# A nanobody on a Bacillus phage protein: the interface, change by change

The target is a phage protein from Bacillus. Everything said here about structure, contacts or ranking comes from computation, and none of it has been measured at the bench. Residues are numbered sequentially along each chain, not by an antibody scheme.

Target sequence: MTRKEQFMELMKMTAIKGMTVFYFGVKMKDFPQEELIVNHVDNLDKKLEYIDKTYNDDMKHASGMVEITSFGHSLDMTTMPDDVIYEFDEEN

Starting nanobody, the first baseline: QVQLVESGGGLVQAGASLRLSCAASGSTSDDGRSFMGWYRQAPGKQRELVAAISIGNGATNYADSVKGRFTISRDRAKNMVYLQMNSLKPEDTAVYYCNFDGVSSRSNDESWGQGTQVTVSS

Here is the predicted structure of the unmutated complex.
């Protein structure tokens, strides 16, 4: 399963499971710190369409400037801690 | 919304230089995770990355085919991004598009210019 498939599979369940918040961690070129982008589920369809159009199967942006390195969702902002954020599984 | 206007294209001989300019205007998400870039599209080909620059930290990325010949830069005071194109080859002939991407913003912050033609004759 590609990184993009892992991301999309989890994110598509967000609204179905009654989650109101979703997340993705981004790492910008030459910036050592991952930063978490937080979105309300109302933006889900638009954000997934943008990501599908602009990121490849390894979740790297077409410009080479940013990579999505983690993802998740939760019922609301009260459960935003690290234990609802996942990194991609690699085949090994 | 961010509006982008490209300029500086034209017809030149192989080996010449051109400087493309991109003026950005309108509201931007200013969280430091935005970037701008240049893409190009030749007839019958897919649009391809040429160069990109981060608004926040100034990091750059270049397509292999232009490394060492092209330089992307910006003027923060004028809200301008430039592409200096040296040692131009006929293979660089394309329409060049400026792009803005507000990674941390809502999904509708990607913007494109209308393009400027660069033609390099032998």
């Amino acid at each position: 399963m590609t990184r993009k498939e892992q991301f999309m599979e989890l994110m598509k369940m967000t609204a179905i499971k009654g989650m109101t918040v979703f997340y993705f961690g981004v790492k910008m070129k030459d910036f050592p710190q991952e930063e978490l982008i937080v979105n309300h589920v109302d933006n889900l369809d638009k954000k997934l369409e943008y990501i599908d159009k602009t990121y490849n199967d390894d979740m790297k942006h077409a410009s080479g400037m940013v990579e999505i390195t983690s993802f998740g969702h939760s019922l609301d902002m009260t459960t935003m801690p690290d234990d609802v954020i996942y990194e991609f599984d690699e085949e090994n | 919304q961010v509006q982008l206007v490209e300029s500086g294209g034209g017809l030149v001989q192989a080996g010449a230089s051109l400087r493309l300019s991109c003026a950005a205007s309108g509201s931007t998400s200013d969280d430091g995770r935005s970037f701008m870039g240049w893409y190009r599209q030749a007839p019958g080909k897919q649009r391809e990355l040429v160069a990109a620059i981060s608004i926040g930290n100034g990091a750059t990325n270049y397509a292999d085919s232009v490394k060492g010949r092209f330089t992307i830069s910006r003027d923060r005071a004028k809200n301008m991004v430039y592409l200096q194109m040296n040692s131009l080859k006929p293979e660089d002939t394309a329409v060049y598009y400026c792009n803005f991407d507000g990674v941390s913003s809502r999904s509708n912050d990607e913007s494109w210019g209308q393009g400027t033609q660069v033609t390099v004759s032998s």

## The edges of the three loops

The first variant carries two changes in the nanobody: Gly32→Ile in CDR1 and Arg106→Glu in CDR3. Gly32 has no steady contact, while Arg106 only grazes the target's Asn43 and Lys47. Together the changes are predicted to be tolerated, with no clear gain, so the baseline stays. Ile32 just reaches target Glu35, and Glu106 rests against target Asn39. The nanobody's Val103 trades target Val66 for Ile37, an exchange that may leave little net difference.

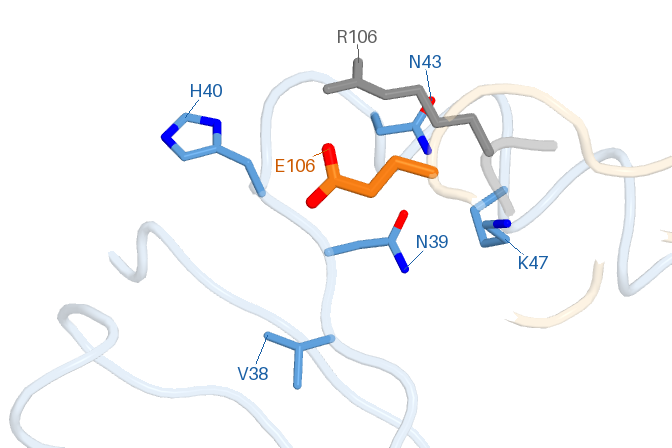
Close-up of Arg106→Glu, with the old side chain in gray, the new one in orange, and target residues Val38, Asn39, His40, Asn43 and Lys47 in blue. Dashes in these pictures mark polar contacts in a single prediction; the text counts only contacts that most of the models share.

Next come Ile55→Leu in CDR2 and Asp109→Ile in CDR3, made on the same baseline. Neither original residue has a steady partner on the target. This pair, too, is predicted to be tolerated, and the baseline is unchanged. Leu55 and Ile109 remain without contacts, which fits a neutral result, although Thr60 loses a backbone hydrogen bond to target Lys29 and Val103 loses target Val66.

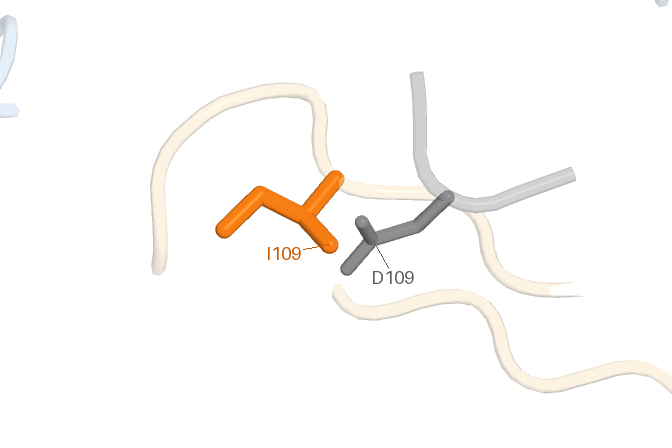
Close-up of Asp109→Ile, with no target residue close enough to be drawn.

## Phe35 and the CDR3 loop

Another variant combines Phe35→Asp in CDR1, Ile53→Arg in CDR2 and Ser104→Thr in CDR3. Phe35 lies against the target's Met28, His61, Ser63, Met65 and Val66; Ile53 grazes Met65, and Ser104 grazes Ile37. The combination is predicted to be strongly damaging and is dropped. The model gives no reliable placement for the variant, so its new contacts can't be read. A charged Asp probably suits the methionines and valine around Phe35 poorly, but the three changes aren't separated.

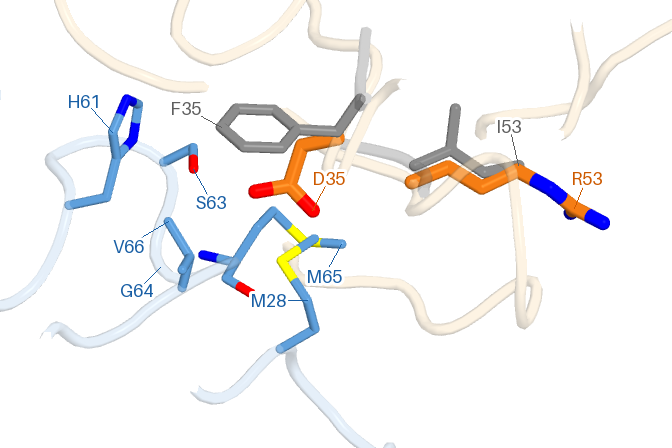
Close-up of Phe35→Asp and Ile53→Arg, the variant laid onto the earlier design's pose, with target residues Met28, His61, Ser63, Gly64, Met65 and Val66.

Arg106→Glu then returns, this time with Gly102→Asn, also in CDR3. Gly102 touches nothing steadily, and Arg106 still only grazes target Asn43 and Lys47. The pair is predicted to be advantageous and becomes the new baseline. Glu106 itself merely brushes Asn43, but the nanobody's Asn108 now packs against target Lys46 and Lys47 and hydrogen-bonds to Lys47. Removing a positive charge near these lysines may help; how much Asn102 adds is unknown.

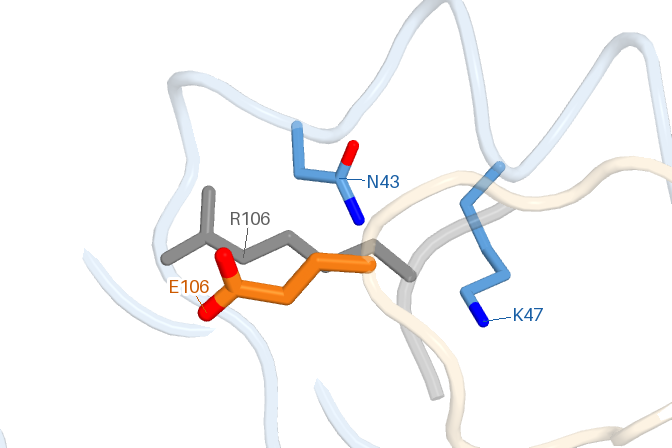
Close-up of Arg106→Glu, with target residues Asn43 and Lys47.

On this baseline, Phe35→Leu is joined by Thr60→Leu in CDR2 and Asn102→Pro in CDR3. Phe35 packs against target His61, Ser63, Met65 and Val66, Thr60 skims Lys29 and Met65, and Asn102 has no steady contact. The outcome is again level: the three changes are predicted to be tolerated, and none is kept. Leu35 covers only target Met28 and Met65, while the backbone at Leu60 hydrogen-bonds to Lys29. Leucine is still nonpolar, which may be why the loss of the aromatic ring costs little here.

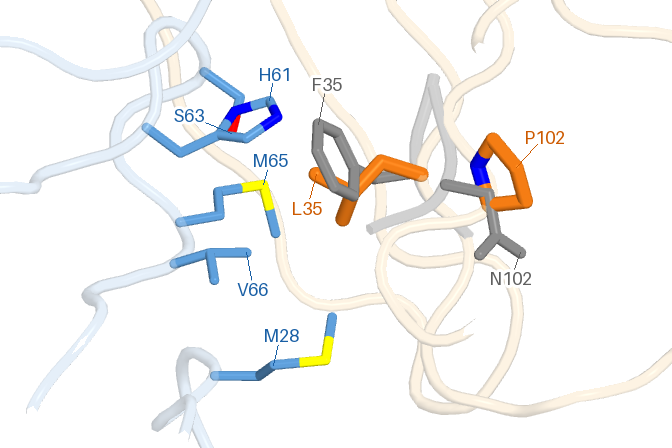
Close-up of Phe35→Leu and Asn102→Pro, with target residues Met28, His61, Ser63, Met65 and Val66.

## CDR1 beside Met28 and Glu35

Two changes seen earlier in separate variants, Gly32→Ile and Ile55→Leu, now come together. Gly32 lightly touches target Met28, and Ile55 touches nothing. Their combination is predicted to be advantageous, and both are carried forward. Ile32 packs against the target's Met28, Phe31 and Glu35. Nearby, the Arg33 side chain gains a hydrogen bond to the backbone of Leu36, and that of Asn57 gains one to the backbone of Asp30. Ile32 supplies nonpolar surface that glycine lacks, so it is the likelier source of the gain; Leu55 still has no contact, though the two aren't isolated.

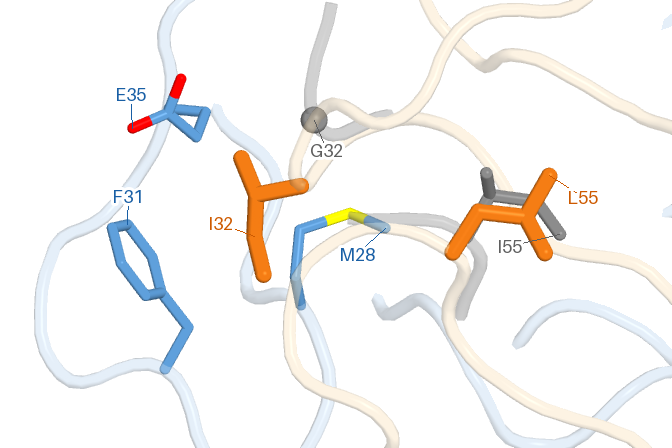
Close-up of Gly32→Ile and Ile55→Leu, with target residues Met28, Phe31 and Glu35.

The next variant puts a lysine at Phe35 and again makes Ser104→Thr. Phe35 has its full set of target neighbors (Met28, His61, Ser63, Met65, Val66), and Ser104 packs against Ile37. Strong damage is predicted, and the baseline holds. Once more the model settles on no dependable placement. A positive charge is an unlikely match for this largely nonpolar patch, but Thr104 also accompanied Asp35, so its share can't be ruled out.

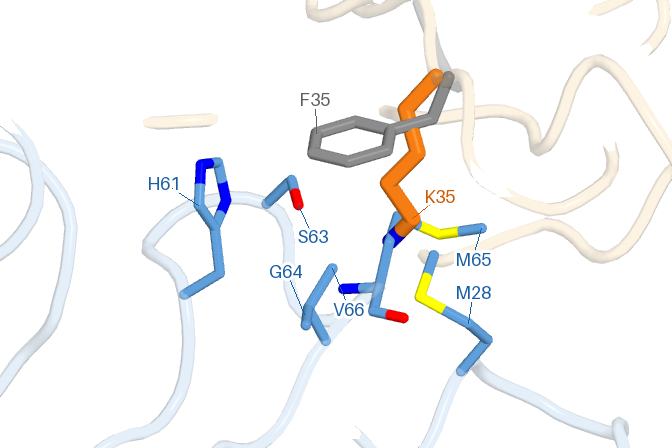
Close-up of Phe35→Lys, the variant laid onto the earlier design's pose, with target residues Met28, His61, Ser63, Gly64, Met65 and Val66.

Phe35→Val follows, with Thr60→Leu and Asn108→Glu. Here Phe35 keeps those five target neighbors, Thr60 grazes Lys29, and Asn108 hydrogen-bonds to target Asn43 and Lys47 while packing against Lys46 and Lys47. This set is predicted to be damaging and goes no further. Val35 reaches only Met65, Glu108 makes no steady contact, and Arg33 loses both Ile37 and its bond to the Leu36 backbone. Valine is probably too small to replace phenylalanine's contacts, though the loss at Asn108 may matter as well.

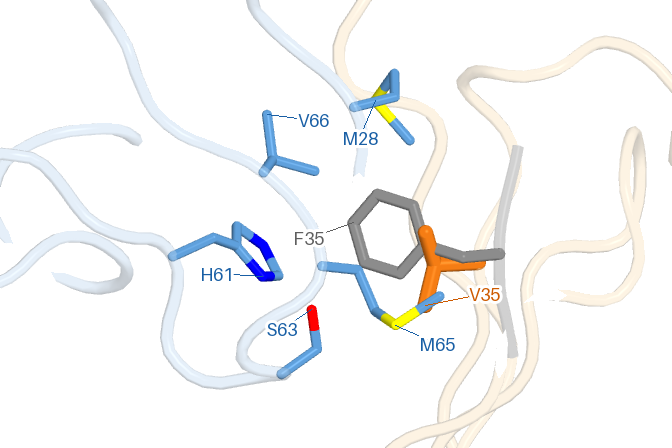
Close-up of Phe35→Val, with target residues Met28, His61, Ser63, Met65 and Val66.

## CDR2 and CDR3 across the target's strands

Ala59→Pro in CDR2 is paired with Val103→Asp in CDR3. Ala59 packs against target Lys29 and Asp30, Val103 against Ile37 and Val66. The variant is predicted to be damaging, and the baseline stands. Pro59 finds Met28, Lys29 and Met65, and Asp103 hydrogen-bonds to target Tyr50 and Tyr55. Yet Ile32 lets go of Met28 and Glu35. Putting a charged side chain in place of a nonpolar one beside Ile37 and Val66 may cost more than the new bonds return.

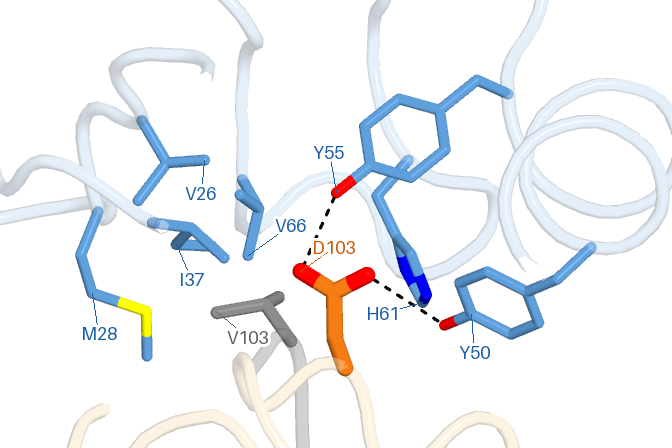
Close-up of Val103→Asp, with target residues Val26, Met28, Ile37, Tyr50, Tyr55, His61 and Val66.

In the following variant, Arg33→Ile in CDR1 is combined with Glu106→Arg, which restores the original residue in CDR3. Arg33 forms a salt bridge with target Glu35, hydrogen-bonds to the Leu36 backbone and packs against Ile37; Glu106 grazes Asn39 and Asn43. The prediction is strongly damaging, and neither change is retained. Ile33 keeps only packing against Glu35, while Arg106 makes a backbone hydrogen bond to Asn43. Isoleucine has no charge to pair with Glu35, a likely part of the loss.

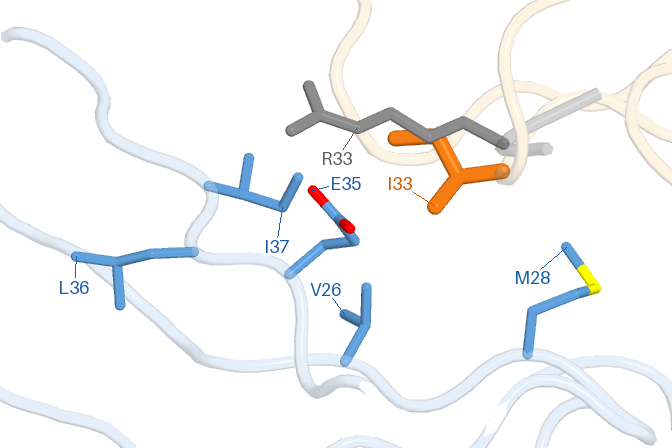
Close-up of Arg33→Ile, with target residues Val26, Met28, Glu35, Leu36 and Ile37.

Ser54→Ile in CDR2 is then tested with Ser105→Gln and Asn108→Leu in CDR3. Ser54 brushes target Met65, Ser105 makes a backbone hydrogen bond to Lys47, and Asn108 contacts Asn43, Lys46 and Lys47. Together they are predicted to be damaging, so the baseline remains. Ile54 gains Met28, Lys29 and Met65, and Gln105 keeps the backbone bond, but Leu108 contacts nothing steadily. Leucine can't supply the side-chain hydrogen bonds of asparagine, which may contribute.

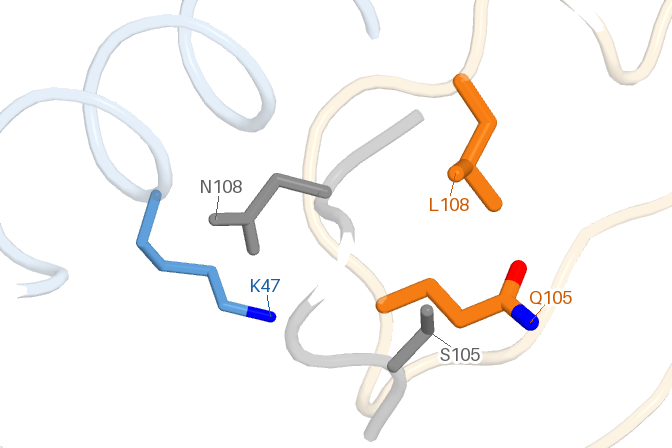
Close-up of Asn108→Leu and Ser105→Gln, the old binder laid onto the new pose, with target residue Lys47.

Phe35→Val comes back in new company, with Asn57→Arg in CDR2. Phe35 has the same five target neighbors, and the Asn57 side chain hydrogen-bonds to the backbones of Lys29 and Asp30. This version is also predicted to be damaging and is set aside. Val35 again touches only Met65; Arg57 keeps the Asp30 bond and adds packing against Phe31, but loses the one to Lys29. The smaller side chain at position 35 is a plausible cause, not a proven one.

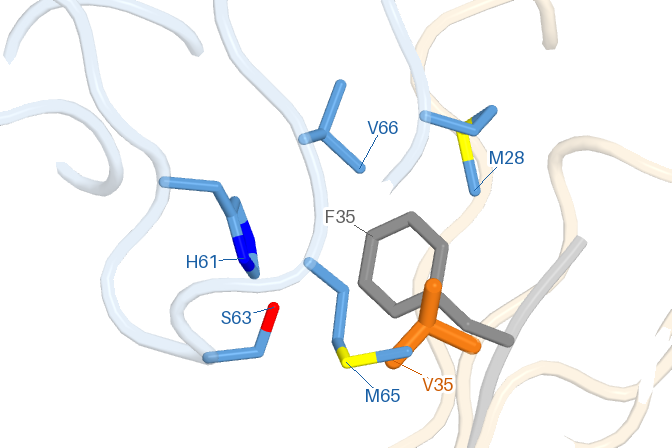
Close-up of Phe35→Val, with target residues Met28, His61, Ser63, Met65 and Val66.

## Asn61 and the middle of CDR3

Two tyrosines enter CDR2 through Ala59→Tyr and Asn61→Tyr. Ala59 packs against target Lys29 and Asp30. Asn61 packs against Lys29, and its side chain hydrogen-bonds to the Ser63 backbone. The pair is predicted to be strongly damaging, leaving the baseline in place. Tyr59 packs against Lys29 and Met65, while Tyr61 packs against Ser63 without the hydrogen bond. Two such bulky side chains may disturb their surroundings, since Arg33 also loses contacts with Leu36 and Ile37.

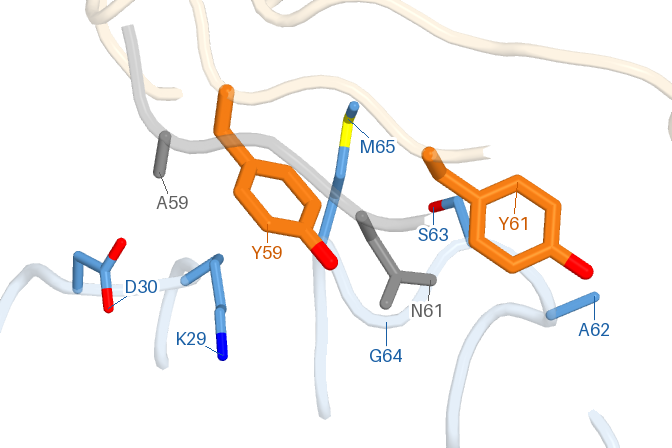
Close-up of Ala59→Tyr and Asn61→Tyr, with target residues Lys29, Asp30, Ala62, Ser63, Gly64 and Met65.

In CDR3, Asp101→Ile accompanies Val103→Trp. Asp101 hydrogen-bonds to target Tyr50 and His61; Val103 packs against Ile37 and Val66. A large loss is predicted, and both changes are abandoned. Trp103 spreads over target Met28, Tyr50, Tyr55 and Val66, whereas Ile101 only skims Tyr50 and His61. Isoleucine can't replace the acid's hydrogen bonds, and the extra packing of tryptophan evidently doesn't compensate in the model.

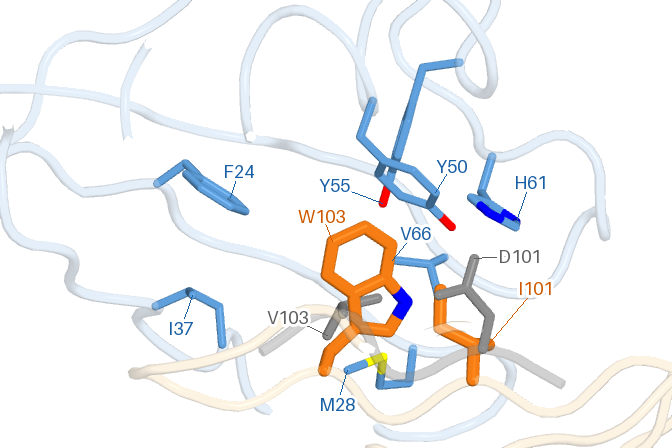
Close-up of Val103→Trp and Asp101→Ile, with target residues Phe24, Met28, Ile37, Tyr50, Tyr55, His61 and Val66.

Positions 59 and 61 change together again, now as Ala59→Asn and Asn61→Gln. The original contacts are as before: Ala59 with target Lys29 and Asp30, Asn61 with Lys29 and the Ser63 backbone. This gentler-looking pair is likewise predicted to be strongly damaging and isn't adopted. Asn59 hydrogen-bonds to the Lys29 backbone, but Gln61 keeps only its packing against Lys29. The longer glutamine seems unable to preserve the Ser63 bond, although Asn59 may share the blame.

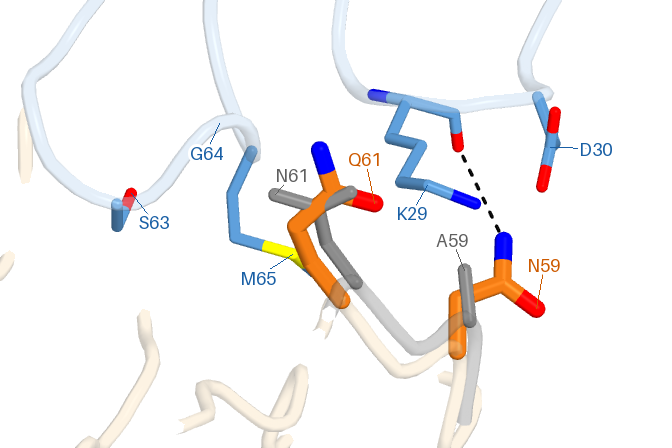
Close-up of Asn61→Gln and Ala59→Asn, with target residues Lys29, Asp30, Ser63, Gly64 and Met65.

A triple variant joins Asn61→Asp with Val103→Asn and Ser105→Tyr. Asn61 and Val103 have the contacts just described, and Ser105 offers its backbone hydrogen bond to target Lys47. The result is predicted to be strongly damaging, and the baseline persists. Asp61 gains a salt bridge with Lys29 but loses the Ser63 bond, Asn103 hydrogen-bonds to Tyr55, and Tyr105 packs against Val38 and Asn39. Arg33 loses its salt bridge with Glu35, so the new polar contacts may come at the expense of a better one.

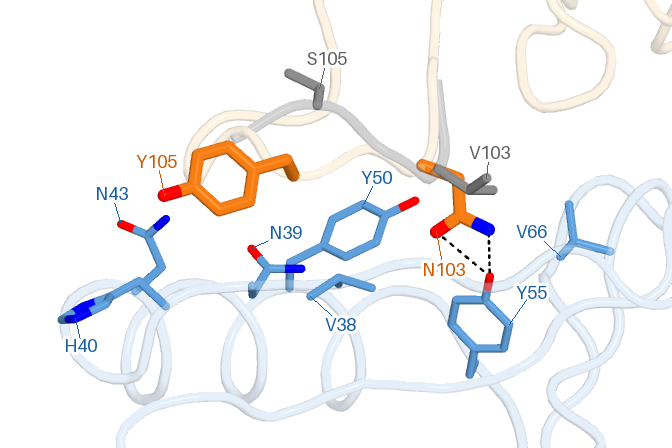
Close-up of Val103→Asn and Ser105→Tyr, with target residues Val38, Asn39, His40, Asn43, Tyr50, Tyr55 and Val66.

## CDR3 facing the helix

Three CDR3 changes come next: Asp101→Glu, Ser107→Asn and Asp109→Ile. Asp101 hydrogen-bonds to target Tyr50 and His61, while Ser107 and Asp109 have no steady contact. The trio is predicted to be advantageous and becomes the baseline. Glu101 preserves both hydrogen bonds, Asn107 grazes Asn43 and Lys46, and Ile109 packs against Lys47 and Tyr50. Glu106 also gains Asn39 and a side-chain bond to the His40 backbone, even as Asn108 loses its lysine contacts. Ile109's nonpolar surface against Tyr50 may help, but no single change is isolated.

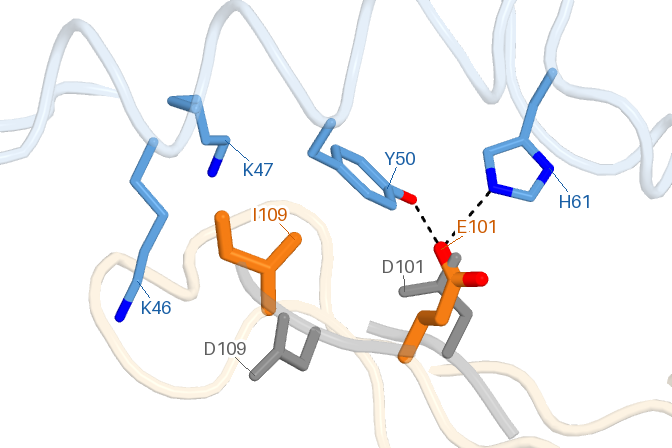
Close-up of Asp101→Glu and Asp109→Ile, with target residues Lys46, Lys47, Tyr50 and His61.

Arg33→Ile and Glu106→Arg are now repeated with Val103→Ile. Arg33 still engages target Glu35, Leu36 and Ile37. Val103 packs against Met28, Ile37 and Val66, with a backbone bond to Lys47; Glu106 contacts Asn39, His40 and Asn43. The combination is predicted to be damaging and is rejected. Ile103 keeps all of valine's contacts and adds Val26, but Ile33 only grazes its neighbors, and Arg106 retains just a backbone bond to Asn43. The missing charge pair with Glu35 is again a likely contributor.

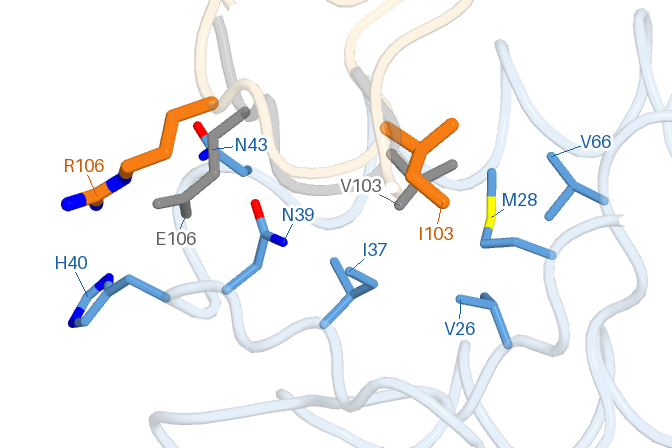
Close-up of Val103→Ile and Glu106→Arg, with target residues Val26, Met28, Ile37, Asn39, His40, Asn43 and Val66.

Glu106→Arg appears once more, beside Asp30→Thr in CDR1. Asp30 has no steady target contact, whereas Glu106 packs against Asn39 and Asn43 and hydrogen-bonds to Asn43 and the His40 backbone. The pair is predicted to be damaging, and the baseline is kept. Thr30 remains without contact; Arg106 is left with a backbone bond to Asn43, and Ser104 loses its own to Asn39. The lost Glu106 contacts are the likelier explanation, though Thr30 isn't excluded.

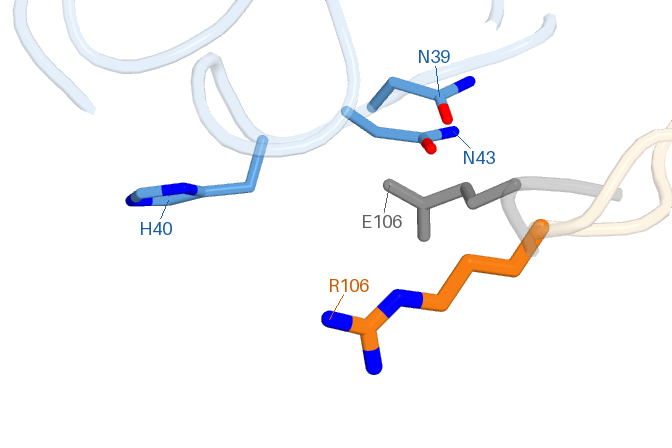
Close-up of Glu106→Arg, with target residues Asn39, His40 and Asn43.

## The final design

The best design overall is the baseline that came from Asp101→Glu, Ser107→Asn and Asp109→Ile. It also carries Gly32→Ile, Ile55→Leu, Gly102→Asn and Arg106→Glu, and it is predicted to be a large improvement on the starting nanobody.

Final sequence: QVQLVESGGGLVQAGASLRLSCAASGSTSDDIRSFMGWYRQAPGKQRELVAAISLGNGATNYADSVKGRFTISRDRAKNMVYLQMNSLKPEDTAVYYCNFENVSSENNIESWGQGTQVTVSS

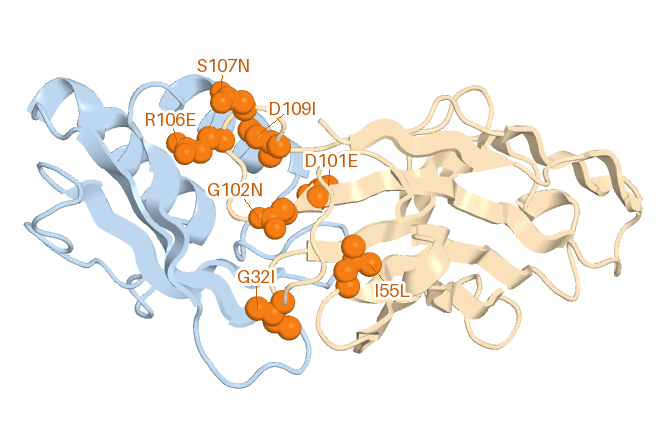
The whole final complex, with the target in pale blue, the binder in pale orange, and the side chains that differ from the start shown as orange spheres.

## What this target wants from a binder

The predictions favor a nonpolar CDR1 surface around a single positive charge. Position 35 calls for a large nonpolar side chain against the target's Met28, Met65 and Val66: phenylalanine is best supported, leucine was tolerated in company, and the variants with valine, aspartate or lysine all fared worse. Isoleucine at 32 adds useful cover over Met28. Arginine at 33 answers target Glu35, and both variants that replaced it with isoleucine lost ground.

In CDR2, asparagine at 61 is worth keeping for its link to the Ser63 backbone. Tyrosine, glutamine and aspartate all lost that link in strongly damaging variants, but always alongside other changes. Alanine at 59 is the safer choice for the same reason, with the same doubt.

In CDR3, an acid at 101 suits target Tyr50 and His61. Position 103 favors a mid-sized nonpolar residue: valine is supported, isoleucine keeps its contacts but remains unresolved, and variants with aspartate, asparagine or tryptophan did poorly. Glutamate at 106 looks better than arginine near Asn39, His40 and Asn43, and isoleucine at 109 can pack against Tyr50.

What to avoid, then, is charge at 35, loss of charge at 33, and polar or very bulky replacements at 103. A new contact alone is no guarantee: several variants gained hydrogen bonds or packing and still ranked lower, often as Arg33 or Ile32 lost its hold on the target.